Substitutions in a nanobody against a Lactococcus nucleotidyltransferase domain protein

The target is a polymerase beta nucleotidyltransferase domain-containing protein from Lactococcus.

Target sequence: MTVLTVGEIKEKIKPIIEKYGLKEVYLFGSYARGEADENSDVDLAFDYESSMIRGILGQIKLKTELESVLSLPVDLLTLDRVYENGRLENRLVKSFERDRVELVAR

Starting nanobody, numbered sequentially along the chain: QVQLQESGGGLVQPGGSLRLSCAASGRTPSTDLMSWFRQAPGKEREFVAVATSILNRTFYADSVQGRFTVSRDDAKNTVYLQMNSLKPEDTAVYYCAINLLESYDNEPAYWGQGTQVTVSS

Predicted complex (target, then binder):
Amino acid sequence: MTVLTVGEIKEKIKPIIEKYGLKEVYLFGSYARGEADENSDVDLAFDYESSMIRGILGQIKLKTELESVLSLPVDLLTLDRVYENGRLENRLVKSFERDRVELVAR
Amino acid sequence: QVQLQESGGGLVQPGGSLRLSCAASGRTPSTDLMSWFRQAPGKEREFVAVATSILNRTFYADSVQGRFTVSRDDAKNTVYLQMNSLKPEDTAVYYCAINLLESYDNEPAYWGQGTQVTVSS
């Protein structure tokens, strides 16, 4: 498996962002910190509320399409899930906000 | 068009196992999501499991995680649901469904007619 740059990730997922009209997509985790290796998942979060994605199958479909264009495993969360996952440990939310890279152009 | 036919339902005791099959005929794209849903009497249809063609990933509803296993046999255009450690709460009509990856729709494009699973003493 190849390690992609942030620029390559942005380019590859752009058609998926446009297809679904995604308003907010963020890269986080090791890829966002520039620490990814060949075993790293691409960690992405998106704003479910503003998107056309509905239901768990919609999210899995989006994840599958992202994995297809990146040829890498994707860990896809909604923004609500990111903040919910951090409610007991504020560190997770703080690291997400510190590290995240916006992937949606304009 | 794609047609889906479920089979393998039946009556089983709590703690028992069943294996459901769903055969797809017609178009069978290898990139599609093949999923299982269920609907208990008086409840809305709910997601159970999905198998993706890409990276051979599987995903499960929390209520079945660790007990159910979804798998695909692309040579037979068939998706399976192995249901272990069955509980009375698993009683429902089980539906097979397909999402098309090229579609803009987030909902399944094709549904089967369903197979009844009853878990009871």
């Amino acid at each position: 498996m190849t390690v992609l740059t942030v620029g390559e990730i942005k380019e590859k997922i752009k058609p998926i962002i446009e297809k679904y009209g995604l308003k907010e997509v963020y890269l986080f985790g090791s890829y966002a910190r520039g620490e990814a290796d060949e075993n790293s998942d691409v960690d992405l979060a998106f704003d479910y509320e503003s998107s056309m994605i509905r239901g768990i199958l919609g999210q899995i479909k989006l994840k599958t399409e992202l994995e297809s264009v990146l040829s890498l495993p994707v860990d896809l969360l909604t923004l609500d899930r990111v903040y919910e996952n951090g409610r007991l440990e504020n560190r997770l939310v703080k690291s997400f906000e510190r590290d995240r890279v916006e992937l949606v152009a304009r | 068009q794609v047609q889906l036919q479920e089979s393998g339902g039946g009556l089983v005791q709590p703690g028992g196992s069943l294996r459901l099959s769903c055969a797809a005929s017609g178009r069978t794209p290898s990139t599609d999501l093949m999923s299982w849903f269920r609907q208990a009497p008086g409840k809305e249809r709910e997601f159970v499991a999905v198998a993706t063609s890409i990276l051979n990933r599987t995903f499960y509803a929390d209520s079945v995680q660790g007990r159910f296993t979804v798998s695909r046999d692309d040579a037979k255009n068939t998706v399976y649901l192995q249901m272990n450690s069955l509980k009375p709460e698993d009683t429902a009509v089980y539906y097979c469904a397909i999402n098309l990856l090229e579609s803009y729709d987030n909902e399944p494009a094709y549904w089967g007619q369903g197979t009844q699973v009853t878990v009871s003493s």

All structures and binding outcomes here are computed predictions, with no measurements behind them.

1. Does methionine in place of the binder's Leu33, in CDR1, improve binding? Prediction: Yes, greatly. Leucine rests against target Ile60, Lys61 and Thr64, while methionine keeps Lys61 and reaches Leu57. Its flexible, unbranched chain may fit this largely nonpolar helix face better. Binder Asp32 also gains a salt bridge to target Lys61, though some contacts elsewhere are lost. This variant becomes the working design.

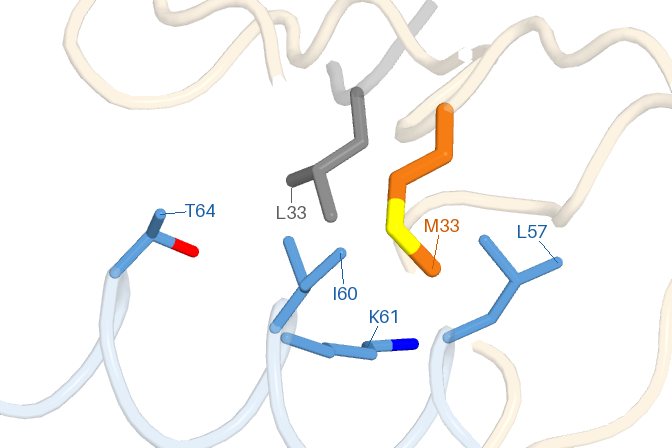
Methionine in place of Leu33 near target Leu57, Ile60, Lys61 and Thr64, with the old side chain gray, the new one orange and target residues blue. In every panel, a dashed line is a polar contact in that particular model; the description keeps to bonds found in a majority of the models.

2. With phenylalanine in place of Leu55 (CDR2) and leucine in place of Asn106 (CDR3), is the binder stronger or weaker than the working design? Prediction: Stronger. Leu55 touches only target Glu67, whereas the ring also spreads over Met1, Ser71, Leu72 and Pro73. Leu106 gives up a hydrogen bond to the backbone of target Arg54 but adds contact with Tyr20. Either substitution could help by burying more surface, and both are carried forward.

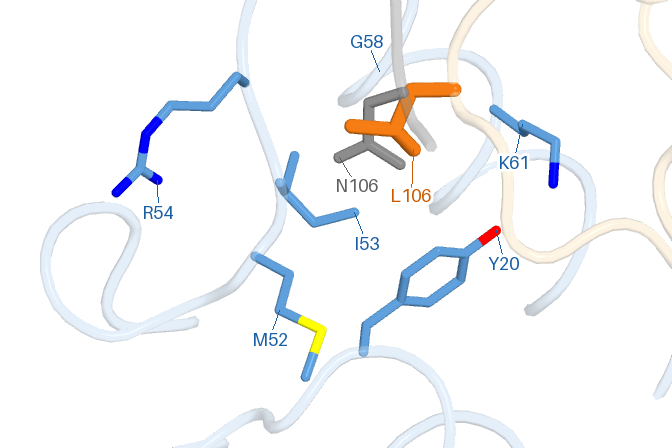
Leucine in place of Asn106, with target Tyr20, Ile53, Arg54 and Gly58.

3. In what direction, if any, does binding move with tyrosine in place of Thr52 and isoleucine in place of Phe55 in CDR2, plus tyrosine in place of Glu102 in CDR3? Prediction: Sharply downward. Tyr52 adds contact with target Lys61, but Ile55 trades the ring's whole patch for target Thr64, and Tyr102 loses a backbone hydrogen bond to target Lys19. The binder also shifts, and no single substitution can be blamed.

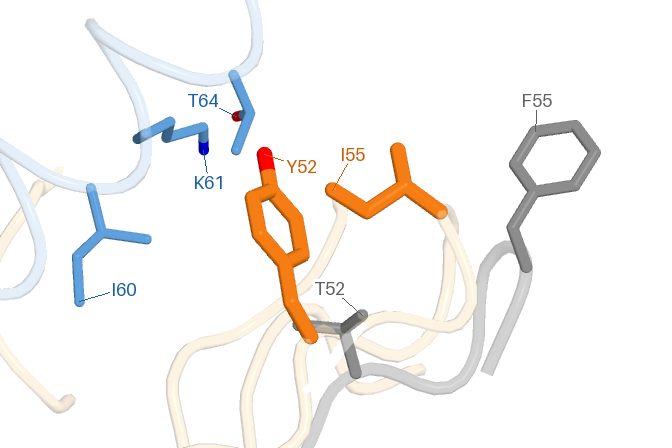
Isoleucine in place of Phe55 and tyrosine in place of Thr52 near target Ile60, Lys61 and Thr64, with the old binder overlaid on the new pose.

4. Can I order a binder with lysine in place of Phe55, tyrosine in place of Leu100 and glutamate in place of Ser103 without losing binding? Prediction: No, binding likely drops steeply. Charged Lys55 finds no lasting partner where the ring lay. In CDR3, Tyr100 loses a backbone hydrogen bond to target Lys61, while Glu103 keeps those to Lys19 and Lys61. The losses at 55 and 100 are plausible causes.

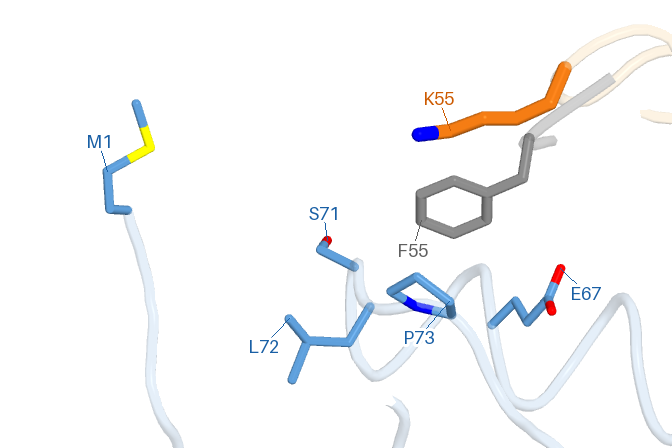
Lysine in place of Phe55, with target Met1, Glu67, Ser71, Leu72 and Pro73.

5. How does binding shift if the binder takes tryptophan in place of Phe55, valine in place of Leu101 and proline in place of Ser103? Prediction: It probably weakens greatly. The binder moves, and Trp55 leaves phenylalanine's patch for target Thr64 and Ser68. Val101 loses leucine's packing against target Thr64 and Glu65, and both CDR3 positions lose their backbone hydrogen bonds to target Lys19 and Lys61. Valine and proline restrict the backbone and may distort this loop.

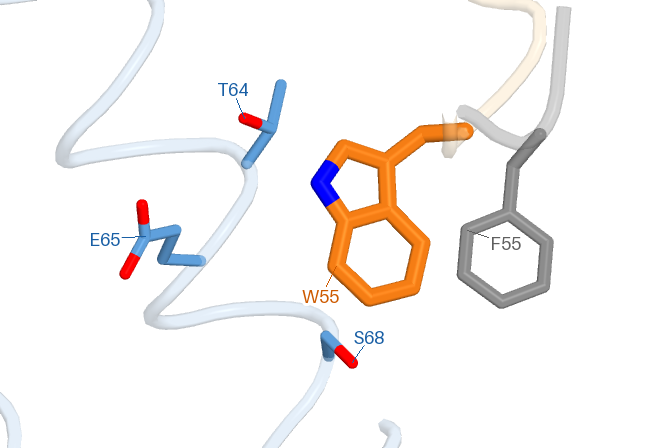
Tryptophan in place of Phe55 near target Thr64, Glu65 and Ser68, with the old binder overlaid on the new pose.

6. Do phenylalanine in place of Leu101 and arginine in place of Glu102 make the binder stick better? Prediction: No, they make binding much worse. Phe101 keeps leucine's contacts and adds target Ser68, while Arg102 loses the backbone hydrogen bond to target Lys19. Repulsion between arginine and lysine may contribute, but these small contact changes do not fully explain the drop.

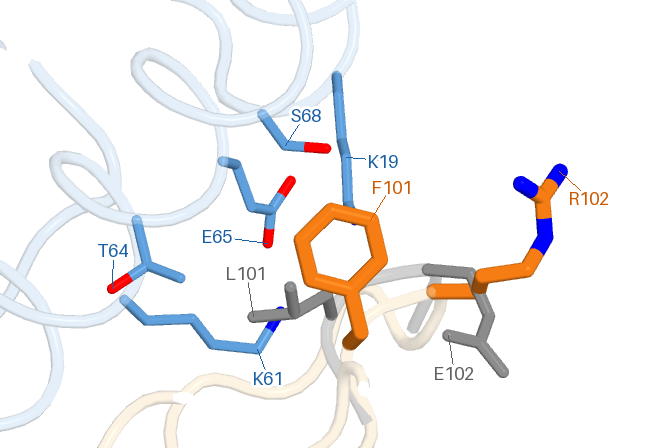
Phenylalanine in place of Leu101 and arginine in place of Glu102, with target Lys19, Lys61, Thr64, Glu65 and Ser68.

7. Is the variant with tyrosine in place of Asp105, in CDR3, a stronger or weaker binder? Prediction: Much weaker. Aspartate only grazes target Lys61 and tyrosine has no stable partner, so direct contacts explain little. Binder Met33, Thr52 and Ile54 all lose some packing, suggesting that aspartate supports the interface indirectly, through loop shape or charge.

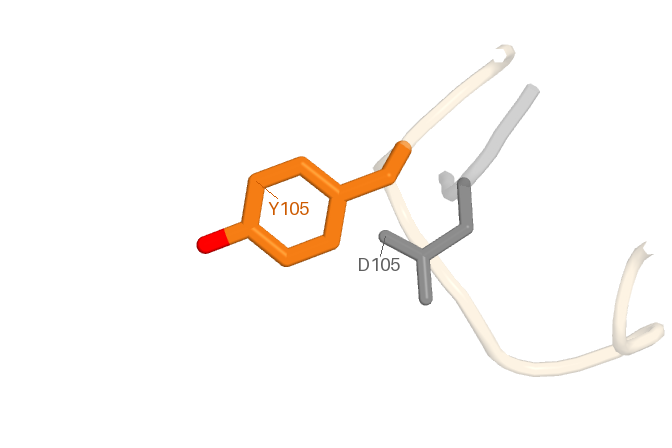
Tyrosine in place of the binder's Asp105, with no target residue near enough to draw.

8. Which way, if any, does tyrosine in place of the binder's Met33 move binding? Prediction: Downward. In the working design, methionine lies against target Leu57, Ile60 and Lys61, whereas tyrosine meets Ile60 and Thr64. Binder Pro108 also loses target Leu57. A rigid ring probably follows this helix surface less well than a flexible chain.

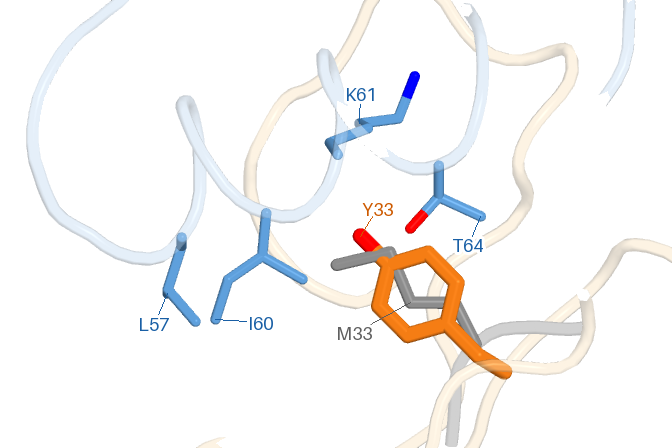
Tyrosine in place of Met33, with target Leu57, Ile60, Lys61 and Thr64.

9. Can I order leucine in place of the binder's Thr52 without worrying about binding? Prediction: No, binding likely drops. Leucine keeps threonine's contact with target Thr64 and adds Ile60, but binder Phe55 loses target Ser71. The added bulk may nudge CDR2 out of its best fit.

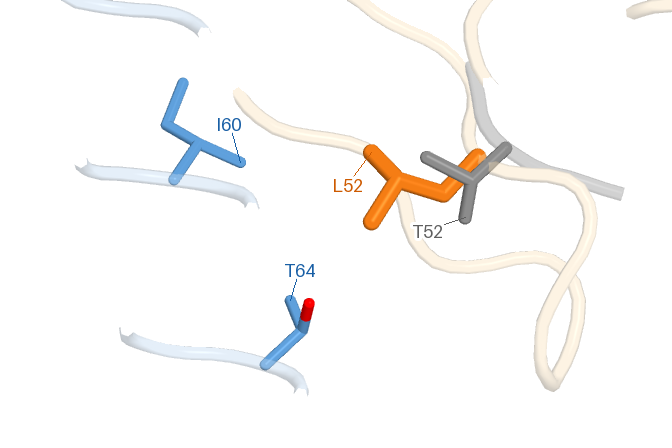
Leucine in place of Thr52 near target Ile60 and Thr64, with the old binder overlaid on the new pose.

10. How does binding change if the binder takes glutamine in place of Ile54 and histidine in place of Asp105? Prediction: It likely weakens a great deal. Ile54, in CDR2, leans on target Glu67 and Ser68, while neither new residue holds a contact. The binder shifts, and its Phe55 loses target Glu67. Lost nonpolar packing may matter, but variant 7 suggests that replacing Asp105 could be costly alone.

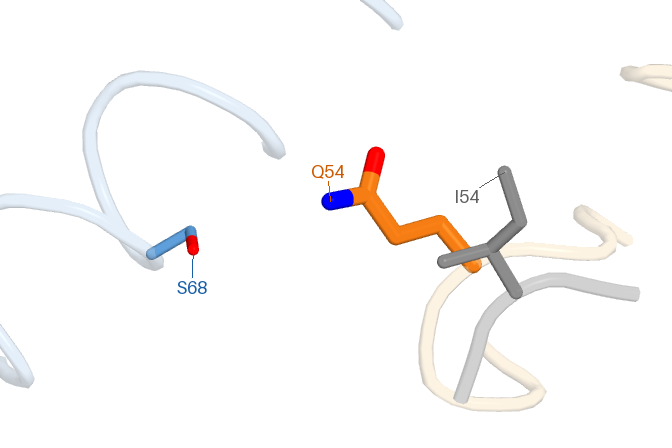
Glutamine in place of Ile54 near target Ser68, with the old binder overlaid on the new pose.

11. Does arginine in place of Ser103 help the binder hold the target? Prediction: No, binding gets far worse. Serine's backbone hydrogen bonds to target Lys19 and Lys61 disappear, arginine makes no lasting contact, and the binder moves. A long, positive side chain probably sits poorly beside two lysines, since glutamate keeps these bonds in variant 4.

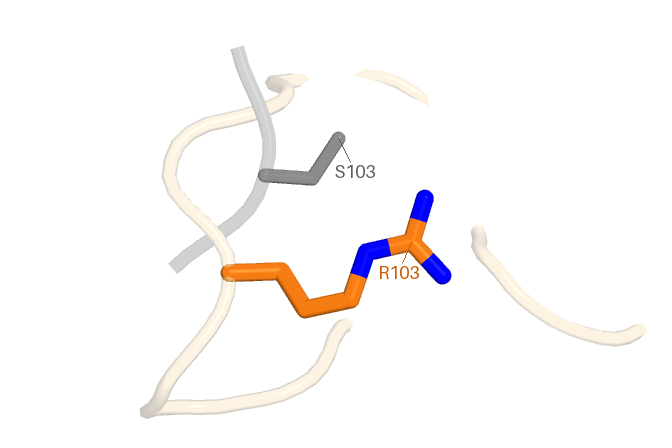
Arginine in place of Ser103, with the old binder overlaid on the new pose and no target residue near enough to draw.

12. Is a binder with methionine in place of Arg57, valine in place of Leu100 and glycine in place of Ser103 stronger or weaker? Prediction: Far weaker. No reliable bound arrangement emerges, so the new contacts are unknown. Methionine cannot form the salt bridge from CDR2's Arg57 to target Glu67, although it removes a like charge near target Lys63. The other substitutions may unsettle CDR3's backbone hydrogen bonds.

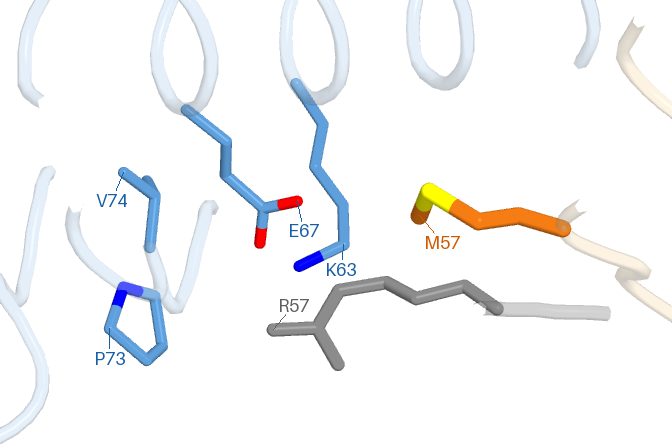
Methionine in place of Arg57, with target Lys63, Glu67, Pro73 and Val74.

13. In what direction, if any, does glycine in place of the binder's Leu100 move binding? Prediction: Steeply downward. The backbone hydrogen bond to target Lys61 is lost, as is packing by binder Thr52 and Ile54. Glycine still has the atoms for that bond, so leucine's side chain may serve to hold the loop in shape.

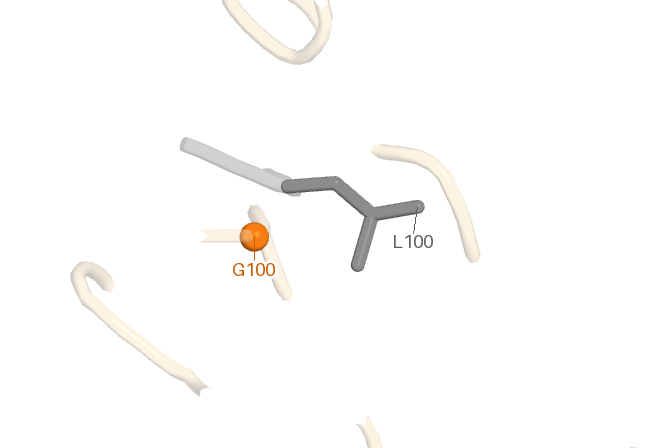
Glycine in place of Leu100, with the old binder overlaid on the new pose and no target residue near enough to draw.

14. Can I safely order a binder with tryptophan in place of both Phe55 and Leu101? Prediction: No, binding likely falls sharply. Trp55 exchanges phenylalanine's broad patch for target Ser68 alone. Trp101 merely brushes target Lys61, losing leucine's packing and backbone hydrogen bonds. Tryptophan may be too large for either site or both.

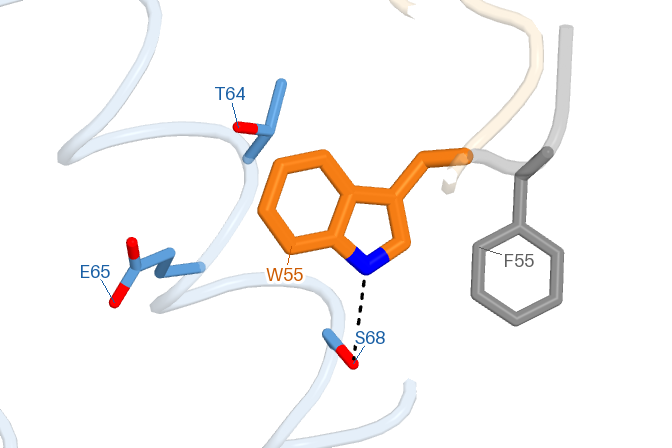
Tryptophan in place of Phe55 near target Thr64, Glu65 and Ser68, with the old binder overlaid on the new pose.

15. How does binding shift with alanine in place of the binder's Glu102? Prediction: It probably stays about the same. Alanine preserves the backbone hydrogen bond to target Lys19, so glutamate's charge appears dispensable. The variants with bulkier tyrosine or arginine here lose that bond, though they carry other substitutions too. The working design keeps Glu102.

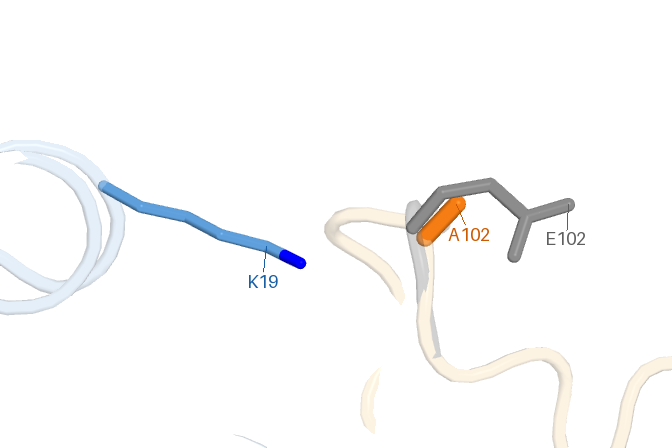
Alanine in place of Glu102, with target Lys19.

16. Does isoleucine in place of Phe55, on its own, make the binder stick better? Prediction: No, it makes binding worse. Like the original leucine, isoleucine reaches only target Glu67, giving up Met1, Ser71, Leu72 and Pro73. This isolates position 55 and suggests that the ring's reach contributes to the gain in variant 2.

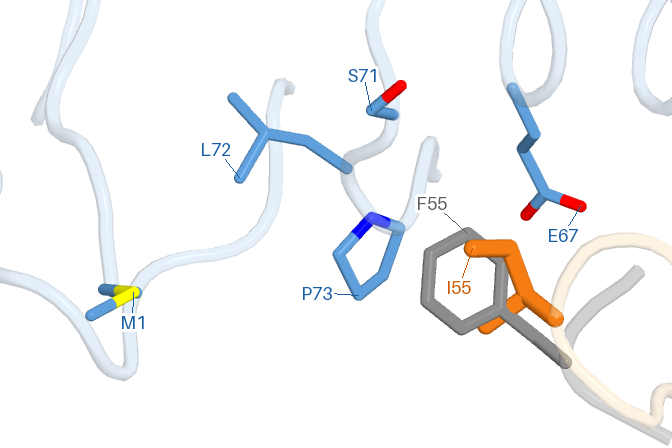
Isoleucine in place of Phe55, with target Met1, Glu67, Ser71, Leu72 and Pro73.

17. With isoleucine in place of Asn99, phenylalanine in place of Tyr104 and glutamine in place of Leu106, all in CDR3, is the binder stronger or weaker? Prediction: Stronger. Ile99 settles against target Leu57 and Lys61, which asparagine hardly reaches, while binder Met33 and Pro108 let go of that leucine. Phe104 rests on target Lys19 as tyrosine does. Gln106 keeps the packing against target Tyr20, Ile53 and Gly58 and adds hydrogen bonds to the backbone of Met52 and Arg54. The new nonpolar contact and the amide's bonds may both help, but neither is tested alone. All three substitutions are kept.

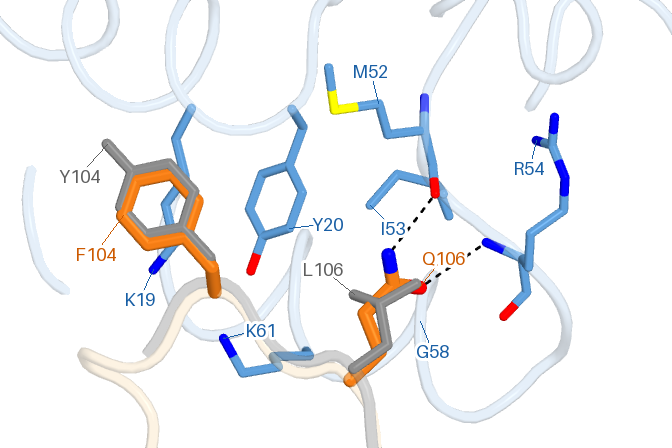
Glutamine in place of Leu106 and phenylalanine in place of Tyr104, with target Lys19, Tyr20, Met52, Ile53, Arg54 and Gly58.

Variant 17 is the best design overall and is predicted to bind far better than the start. It carries Met33, Phe55, Ile99, Phe104 and Gln106.

Final sequence: QVQLQESGGGLVQPGGSLRLSCAASGRTPSTDMMSWFRQAPGKEREFVAVATSIFNRTFYADSVQGRFTVSRDDAKNTVYLQMNSLKPEDTAVYYCAIILLESFDQEPAYWGQGTQVTVSS

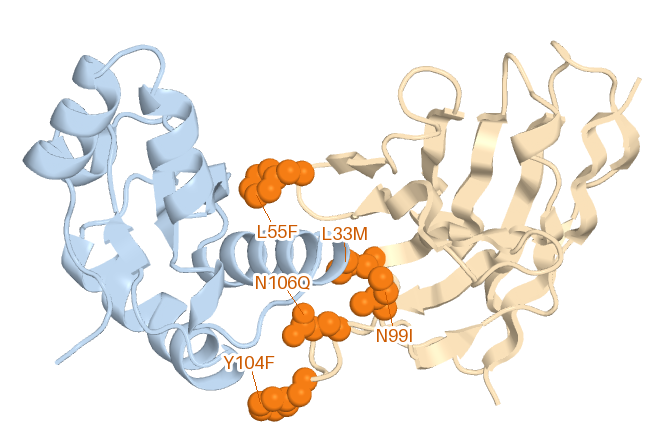
The final complex, with the target pale blue, the binder pale orange and side chains that differ from the start as orange spheres.

The predictions favor nonpolar cover for the target helix around Leu57, Ile60 and Lys61, supplied by the binder's flexible Met33 along with Phe37, Phe47, Val50, Phe59 and Ile99. In CDR2 they favor a small residue at 52 and phenylalanine at 55, which reaches the target loop from Ser71 to Pro73. The best design also retains Ile54 and Arg57 against target Glu67.

In CDR3, the predictions favor preserving the backbone hydrogen bonds from positions 100 to 103 to target Lys19 and Lys61, which argues for keeping binder Leu100, Leu101 and Ser103. Nearby Asp105 also seems worth keeping, position 102 tolerates alanine, and glutamine at 106 offers both packing and hydrogen bonds.

They disfavor tyrosine at 33 or 105, leucine at 52, isoleucine at 55, glycine at 100 and arginine at 103. Tryptophan at 55 and aromatic rings at 101 also look risky, though they appear only in combinations.